The target was the transcription regulator PadR N-terminal domain-containing protein from Brevibacterium aurantiacum.

Target sequence: MAPRRPNEDEEWLDARIESWVETYKKSMLTPAILALIAEHQPAGIATITDALTQRTGWQITERGLYRNVKRLQDSGFIANTDVNAPRTGAKRKELSLTKIGKEFLAGITDNFIELPDK

Starting nanobody, numbered sequentially: QVQLVESGGGLVQTGGSLRLSCAASGRTSRIIVMGWFRQAPGKEREFVSSIEWFVGITFYANSVKGRFTISRDNAKNTVYLQMNSLKAEDTAVYYCAAGHAGLGAGSNPDAYNYWGQGTQVTVSS

This is the structural model for those sequences.
Amino acid sequence: MAPRRPNEDEEWLDARIESWVETYKKSMLTPAILALIAEHQPAGIATITDALTQRTGWQITERGLYRNVKRLQDSGFIANTDVNAPRTGAKRKELSLTKIGKEFLAGITDNFIELPDK
Amino acid sequence: QVQLVESGGGLVQTGGSLRLSCAASGRTSRIIVMGWFRQAPGKEREFVSSIEWFVGITFYANSVKGRFTISRDNAKNTVYLQMNSLKAEDTAVYYCAAGHAGLGAGSNPDAYNYWGQGTQVTVSS
Repeated sequence: MAPRRPNEDEEWLDARIESWVETYKKSMLTPAILALIAEHQPAGIATITDALTQRTGWQITERGLYRNVKRLQDSGFIANTDVNAPRTGAKRKELSLTKIGKEFLAGITDNFIELPDK
Repeated sequence: QVQLVESGGGLVQTGGSLRLSCAASGRTSRIIVMGWFRQAPGKEREFVSSIEWFVGITFYANSVKGRFTISRDNAKNTVYLQMNSLKAEDTAVYYCAAGHAGLGAGSNPDAYNYWGQGTQVTVSS
């Protein structure tokens, strides 16, 4: 097994750090969606999509966000209300957290841990 | 990599208010947490406050709870520290910090990878 050169070690470590950051971001998608809904409710999916992109830097589409919202709705965490658009009459979805959704978000945030002192 | 620039320090009277800002530039996609530490003369650097970037969870040292508020503007990659009801004990150089350690990056300075140069806050009676 060939040893890595010094600049390859720096590149390898950098890649491992970036991979960890991406894993963290993916694990935080659910609480980020819930937190954004809590901040903006009642809110349309476009509003939440834009806010998520600004908060995370991820380029997520409204369709991609809808899939995640649907899963959270099926679990009982998000309420979704159809309302009529004022000018077109077309139905729109407005999102809010359920009571259980608020409790779920709080449970996630209450269980954050700090790294120990060295 | 990531550069942090603090602003908003200065002289203020006891009971007054001051707002610090810290703007991040460079490879900011790595930032999971930003926060504030402070160091008074002859003392060790101590944790003041931090905010987890994606959910917005905040952490505060007990000595500042209820008086200080951390907030963020993700579009500007900027964190703010609103300091109210200032006391003489708040006099220190305030350092902005940022890191990619995530959930554990509250009070532990080793979890912060990037540091600003500091801004002086002086509270006079």

All structures and binding effects were computed predictions, not measurements.

The first variant carried p.Trp53Gln + p.Leu103Thr. In the binder, CDR2's Trp53 had grazed target Arg55, and CDR3's Leu103 had packed against target Tyr24 and Phe112. The predicted outcome was a decline in binding. No reliable pose emerged to explain it, and the starting design remained the parent, the best design so far.

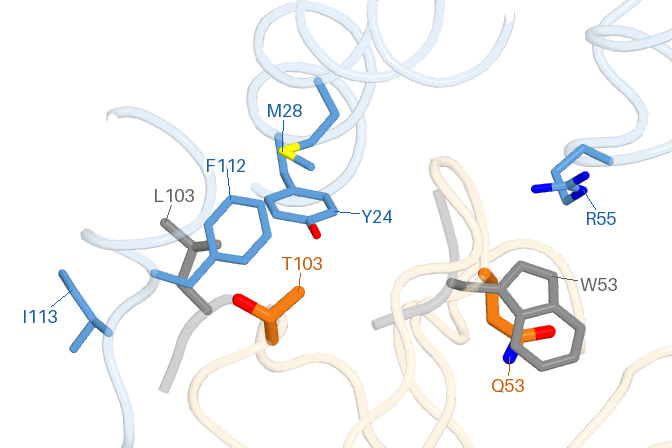
p.Trp53Gln + p.Leu103Thr near target Tyr24, Arg55 and Phe112, with old side chains gray, new ones orange and target residues blue. Each close-up shows one of several predicted models, with close polar atoms joined by dashes; only those that persist from model to model count as bonds in the text.

Next came p.Ile32Leu + p.Phe54Val. Ile32 in CDR1 had rested on target Val21 and Tyr24, and Phe54 in CDR2 on target Tyr24, Lys25 and Thr56. Predicted recognition was better, and this variant became the parent. Leu32 added target Lys25 to its contacts, while Val54 met target Tyr24 and Met28. The backbone of binder Leu103 now hydrogen-bonded to target Tyr24. The aliphatic pair may have fitted this helical surface more comfortably.

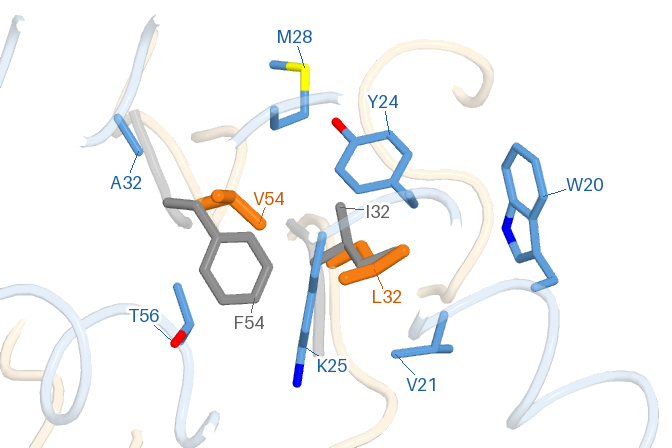
p.Ile32Leu + p.Phe54Val beside target Val21, Tyr24, Lys25 and Met28.

The mutation p.Gly106Tyr replaced a CDR3 glycine that had brushed target Leu115. Predicted affinity diminished sharply, so the parent was kept. The variant could not be placed reliably, perhaps because the loop had no room for a ring.

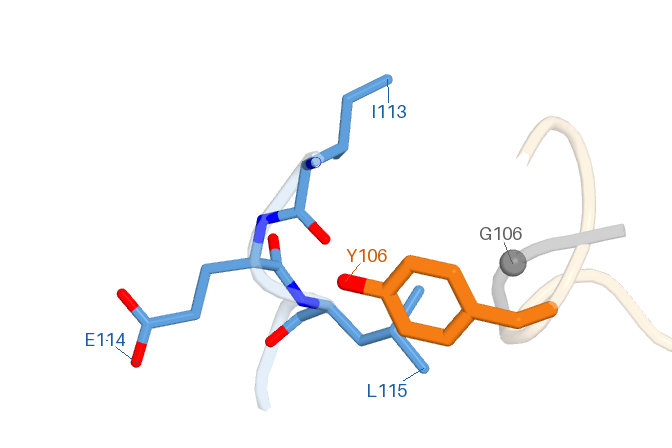
p.Gly106Tyr overlaid on the parent's pose, near target Ile113, Glu114 and Leu115.

Tried alone, p.Trp53Gln removed the indole that had skimmed target Arg55. The variant was predicted to be affinity-enhancing and was carried forward. Gln53 touched that arginine just as lightly, so contacts did not explain the gain.

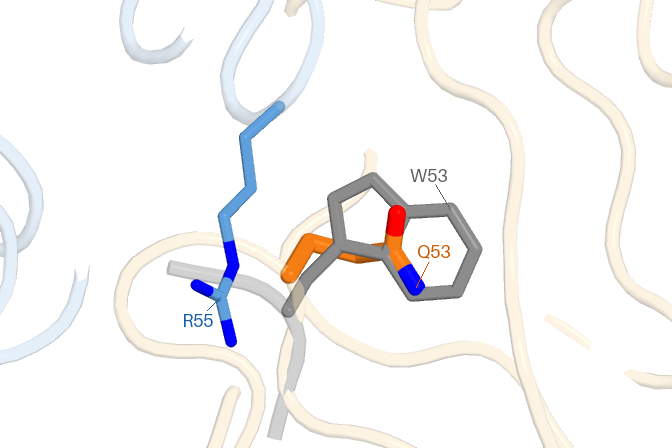
p.Trp53Gln next to target Arg55.

In p.Val54Tyr + p.Gly102Ile, both positions grew. Val54 had packed against target Tyr24 and Met28, and CDR3's Gly102 had lightly touched target Tyr24. With these applied, predicted binding went far down, and the parent stayed. No dependable pose was found; either side chain might have crowded the target's tyrosine.

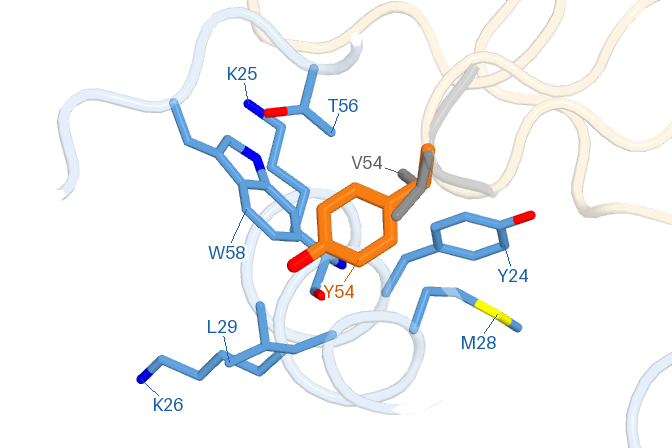
p.Val54Tyr overlaid on the parent's pose, near target Tyr24, Lys25 and Met28.

The binder then received p.Val55Thr + p.Ser107Ile. CDR2's Val55 had lain against target Met28 and Pro31, its backbone hydrogen-bonded to target Arg55, while CDR3's Ser107 had no lasting contact. The predicted outcome was a steep decline, and the pair was dropped. The pose was uncertain. Threonine may have put a hydroxyl on a nonpolar patch, though Ile107 could also have been responsible.

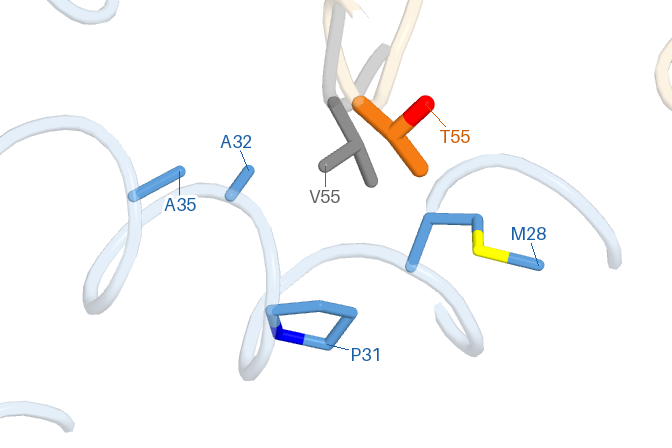
p.Val55Thr overlaid on the parent's pose, near target Met28, Pro31 and Ala32.

The variant p.Phe59Leu + p.Ser107Arg altered CDR2 and CDR3 residues that had made no steady target contact. Predicted recognition was essentially intact, and the parent was retained. Leu59 grazed target Glu114, and Arg107 formed a salt bridge with it. Exposed ion pairs often barely repay the cost of shedding water, which might explain the flat result.

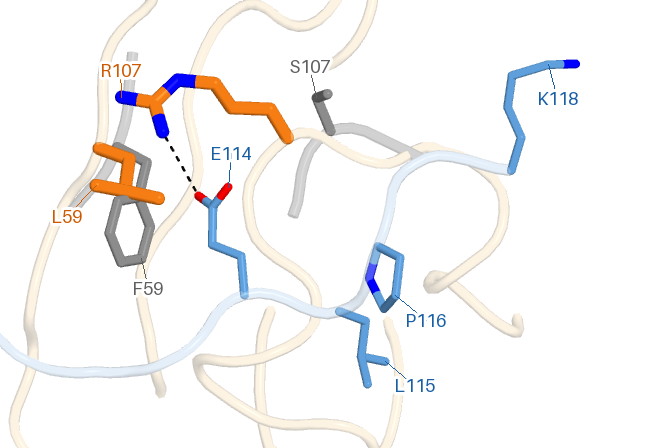
p.Phe59Leu + p.Ser107Arg near target Glu114 and Leu115.

Next was p.Arg30Asn + p.Leu103Thr. CDR1's Arg30 had formed salt bridges with target Asp14 and Glu18 and leaned on target Ile17. Leu103 had touched target Met28, with a backbone hydrogen bond to target Tyr24. Predicted affinity improved, making this the parent. Asn30 packed against target Glu18 and Val21, and Thr103 kept the backbone bond while meeting target Phe112. Binder Gln53 and Gly104 gained hydrogen bonds to the backbone of target Arg55 and Ile113, respectively, although binder His100 lost one to target Trp20. This resettling may have outweighed the lost salt bridges. Thr103 had also appeared in the first variant, a reminder that a mutation's background and partners matter.

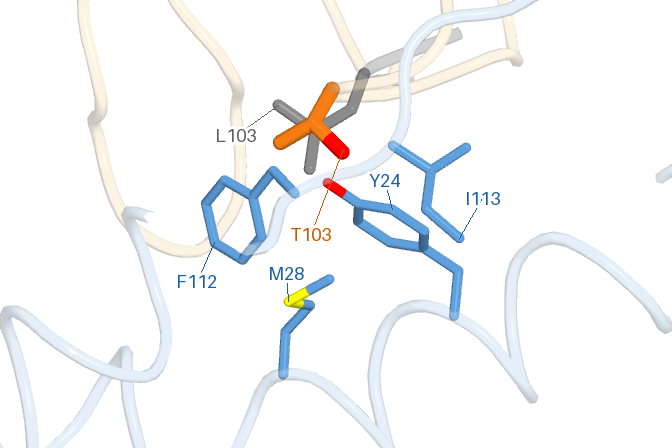
p.Leu103Thr among target Tyr24, Met28, Phe112 and Ile113.

With p.Gly104Arg + p.Asn108Tyr, two CDR3 residues changed. Gly104 had made backbone-to-backbone hydrogen bonds with target Ile113 and Leu115, and Asn108 had bonded to the backbone of target Pro116. The variant was predicted to be strongly affinity-lowering and was discarded. It had no trustworthy pose; bulky side chains plausibly disrupted this close pairing with the target's tail.

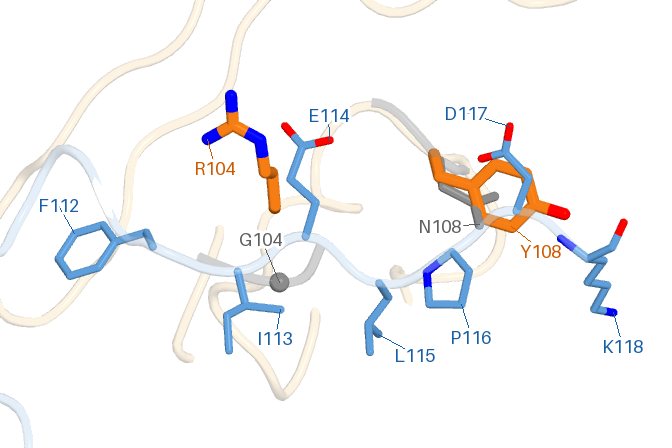
p.Gly104Arg + p.Asn108Tyr overlaid on the parent's pose, along target Ile113, Leu115 and Pro116.

Another variant combined p.Asn30Ile + p.Phe59Asn + p.Gly106Asn + p.Ala111Gly. Asn30 had contacted target Glu18 and Val21, and Phe59 nothing consistently. In CDR3, Gly106 and Ala111 had brushed target Glu114 and Leu115, respectively. Predicted binding went up, and all four were carried forward. Ile30 covered target Ile17 and Val21, Asn106 hydrogen-bonded to target Glu114, and binder positions 59 and 111 stayed peripheral. Binder Arg27 and His100 gained hydrogen bonds to target Asp14 and Trp20, respectively. Matching hydrocarbon to hydrocarbon and amide to carboxylate probably helped, but no mutation was isolated.

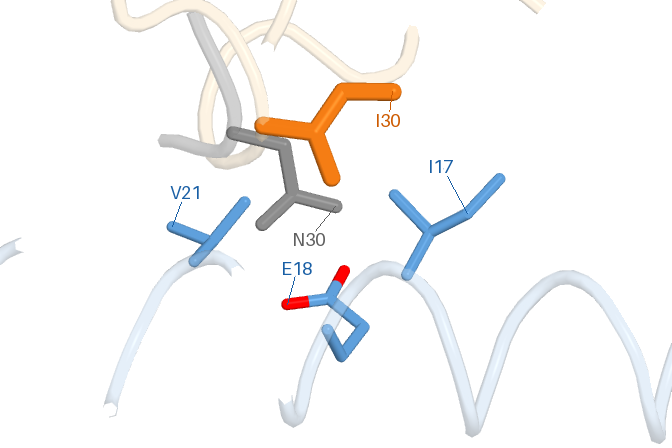
p.Asn30Ile beside target Ile17, Glu18 and Val21.

The binder was next given p.Arg27Gly + p.Glu52Ser + p.Gln53Asn + p.Gly111Arg. CDR1's Arg27 had formed salt bridges with target Asp14 and Glu18. CDR2's Glu52 and Gln53 had hydrogen-bonded to target Tyr24 and the Arg55 backbone, respectively, and Gly111 had grazed target Leu115. The predicted outcome was a large decline, leaving the parent in place. No pose was convincing, possibly because three polar anchors had been removed or shortened together.

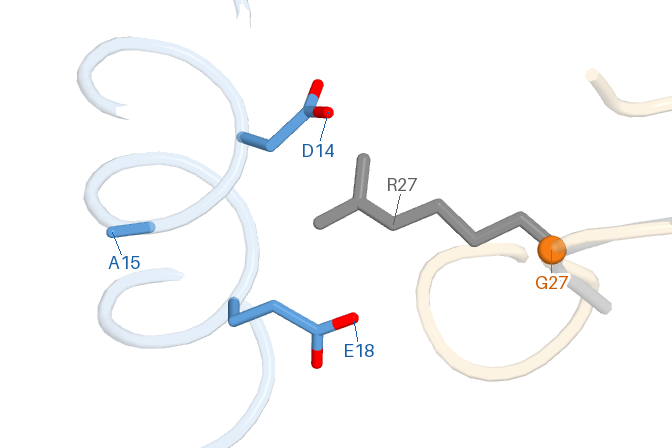
p.Arg27Gly overlaid on the parent's pose, near target Asp14 and Glu18.

In p.Arg27Ile + p.Glu52Asp + p.Val55Ile + p.Asn106Gln, Arg27 and Glu52 started from those same contacts. Val55 had nestled against target Met28, Pro31 and Ala32, and Asn106 had bonded to target Glu114. Predicted recognition was far poorer, and the set was rejected. Without a reliable pose, the cause remained open: losing arginine's charge might have sufficed, but even conservative swaps alter a side chain's reach.

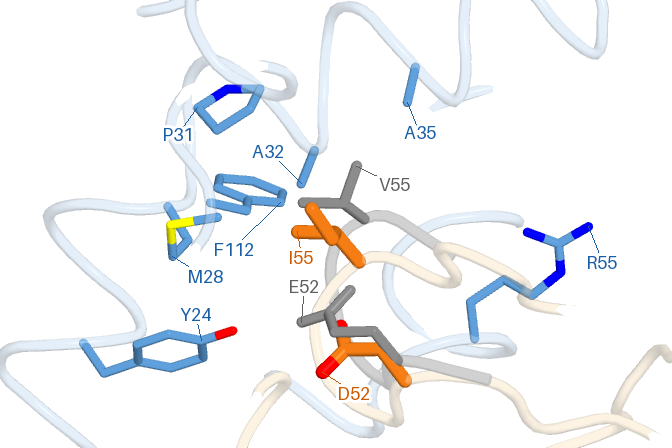
p.Glu52Asp + p.Val55Ile near target Tyr24, Met28, Pro31 and Ala32.

The mutation p.Val54Phe restored the original ring where valine had packed against target Tyr24, Lys25 and Met28. Predicted affinity diminished greatly, so valine stayed. Phe54 reached target Lys25, Met28, Ala32, Arg55 and Thr56 but left target Tyr24. Binder Val55 lost target Ala32, and binder Arg27 lost its hydrogen bond to the target Asp14 backbone. Despite its broader contact, the ring apparently nudged the binder out of position.

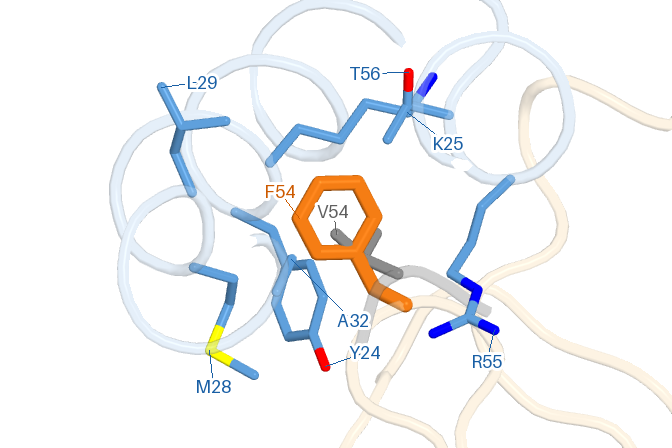
p.Val54Phe among target Tyr24, Lys25, Met28, Ala32 and Thr56.

Then came p.Leu32Ala + p.Asp110Asn. Leu32 had packed against target Val21 and Tyr24, and CDR3's Asp110 had formed a salt bridge with target Lys118. The variant was predicted to be severely affinity-lowering and was set aside. Its pose was unresolved; lost hydrophobic packing, lost charge or both could have been responsible.

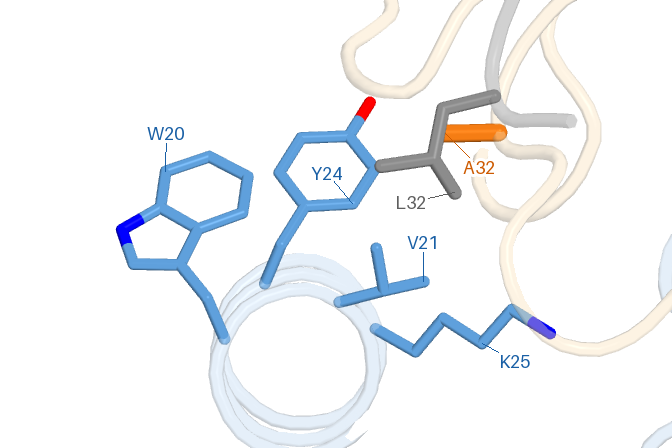
p.Leu32Ala near target Val21 and Tyr24.

The variant p.Ile30Asn + p.Leu32Ile returned two CDR1 positions to earlier residues. Ile30 had covered target Ile17 and Val21, and Leu32 target Val21 and Tyr24. Predicted binding went down markedly, and the parent was kept. Ile32 held the same partners, but Asn30 touched only target Glu18, and contacts at binder Arg27, Val54 and Val55 thinned. Uncovering the hydrophobic patch was a likely cause, although isoleucine's different branching may have contributed.

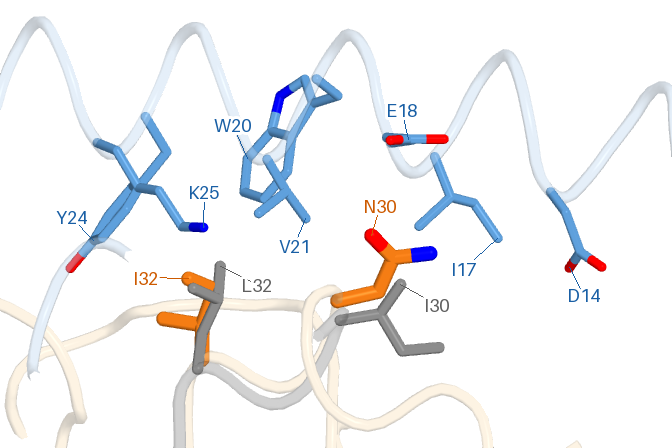
p.Ile30Asn + p.Leu32Ile beside target Ile17, Glu18, Val21 and Tyr24.

The binder also received p.Arg27His + p.Val54Gln + p.Gly102Met + p.Asn108Phe. Arg27 had paired with target Asp14 and Glu18, and Val54 had packed against target Tyr24, Lys25 and Met28. Gly102 had grazed target Tyr24, and Asn108 had bonded to the target Pro116 backbone. The predicted outcome was a large decline, and the parent stood. No credible pose emerged. Histidine is mostly uncharged and phenylalanine lacks asparagine's hydrogen-bonding amide, but any of the four mutations might have mattered.

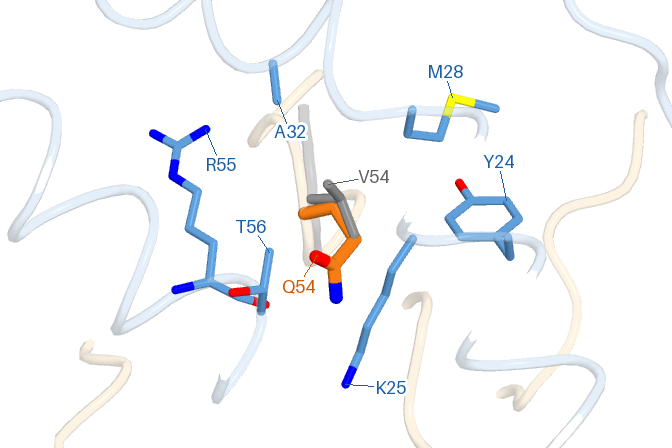
p.Val54Gln overlaid on the parent's pose, near target Tyr24, Lys25 and Met28.

The best design carried p.Arg30Ile + p.Ile32Leu + p.Trp53Gln + p.Phe54Val + p.Phe59Asn + p.Leu103Thr + p.Gly106Asn + p.Ala111Gly. It was predicted to bind far better than the starting nanobody, with a confidently modelled interface.

Final sequence: QVQLVESGGGLVQTGGSLRLSCAASGRTSIILVMGWFRQAPGKEREFVSSIEQVVGITNYANSVKGRFTISRDNAKNTVYLQMNSLKAEDTAVYYCAAGHAGTGANSNPDGYNYWGQGTQVTVSS

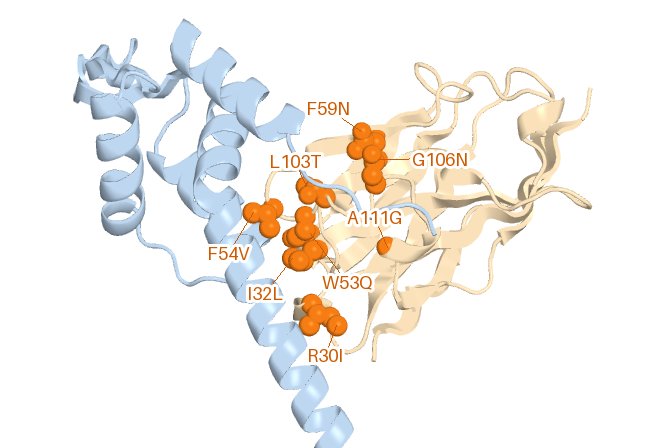
The final complex, with the target pale blue, the binder pale orange and side chains that differ from the start as orange spheres.

Overall, the predictions favored aliphatic side chains against the target's helices: binder Ile30 and Leu32 over target Ile17, Val21 and Tyr24, and binder Val54 and Val55 around target Met28. They favored complementary charges at the edges, with binder Arg27 facing target Asp14 and Glu18, and binder Asp110 facing target Lys118. Binder Glu52 and Gln53 supplied hydrogen bonds to target Tyr24 and Arg55, while compact Thr103, Gly104, Asn106 and Asn108 in CDR3 followed the target's tail from Phe112 to Pro116.

The clearest things to avoid were phenylalanine at binder position 54 and tyrosine at 106, each tested alone. Replacing binder Arg27, enlarging Gly102 or Gly104, and putting a ring at 108 also looked unfavorable, though only in combinations. The predictions favored well-fitted side chains that preserved neighboring contacts over added bulk or an extra peripheral salt bridge.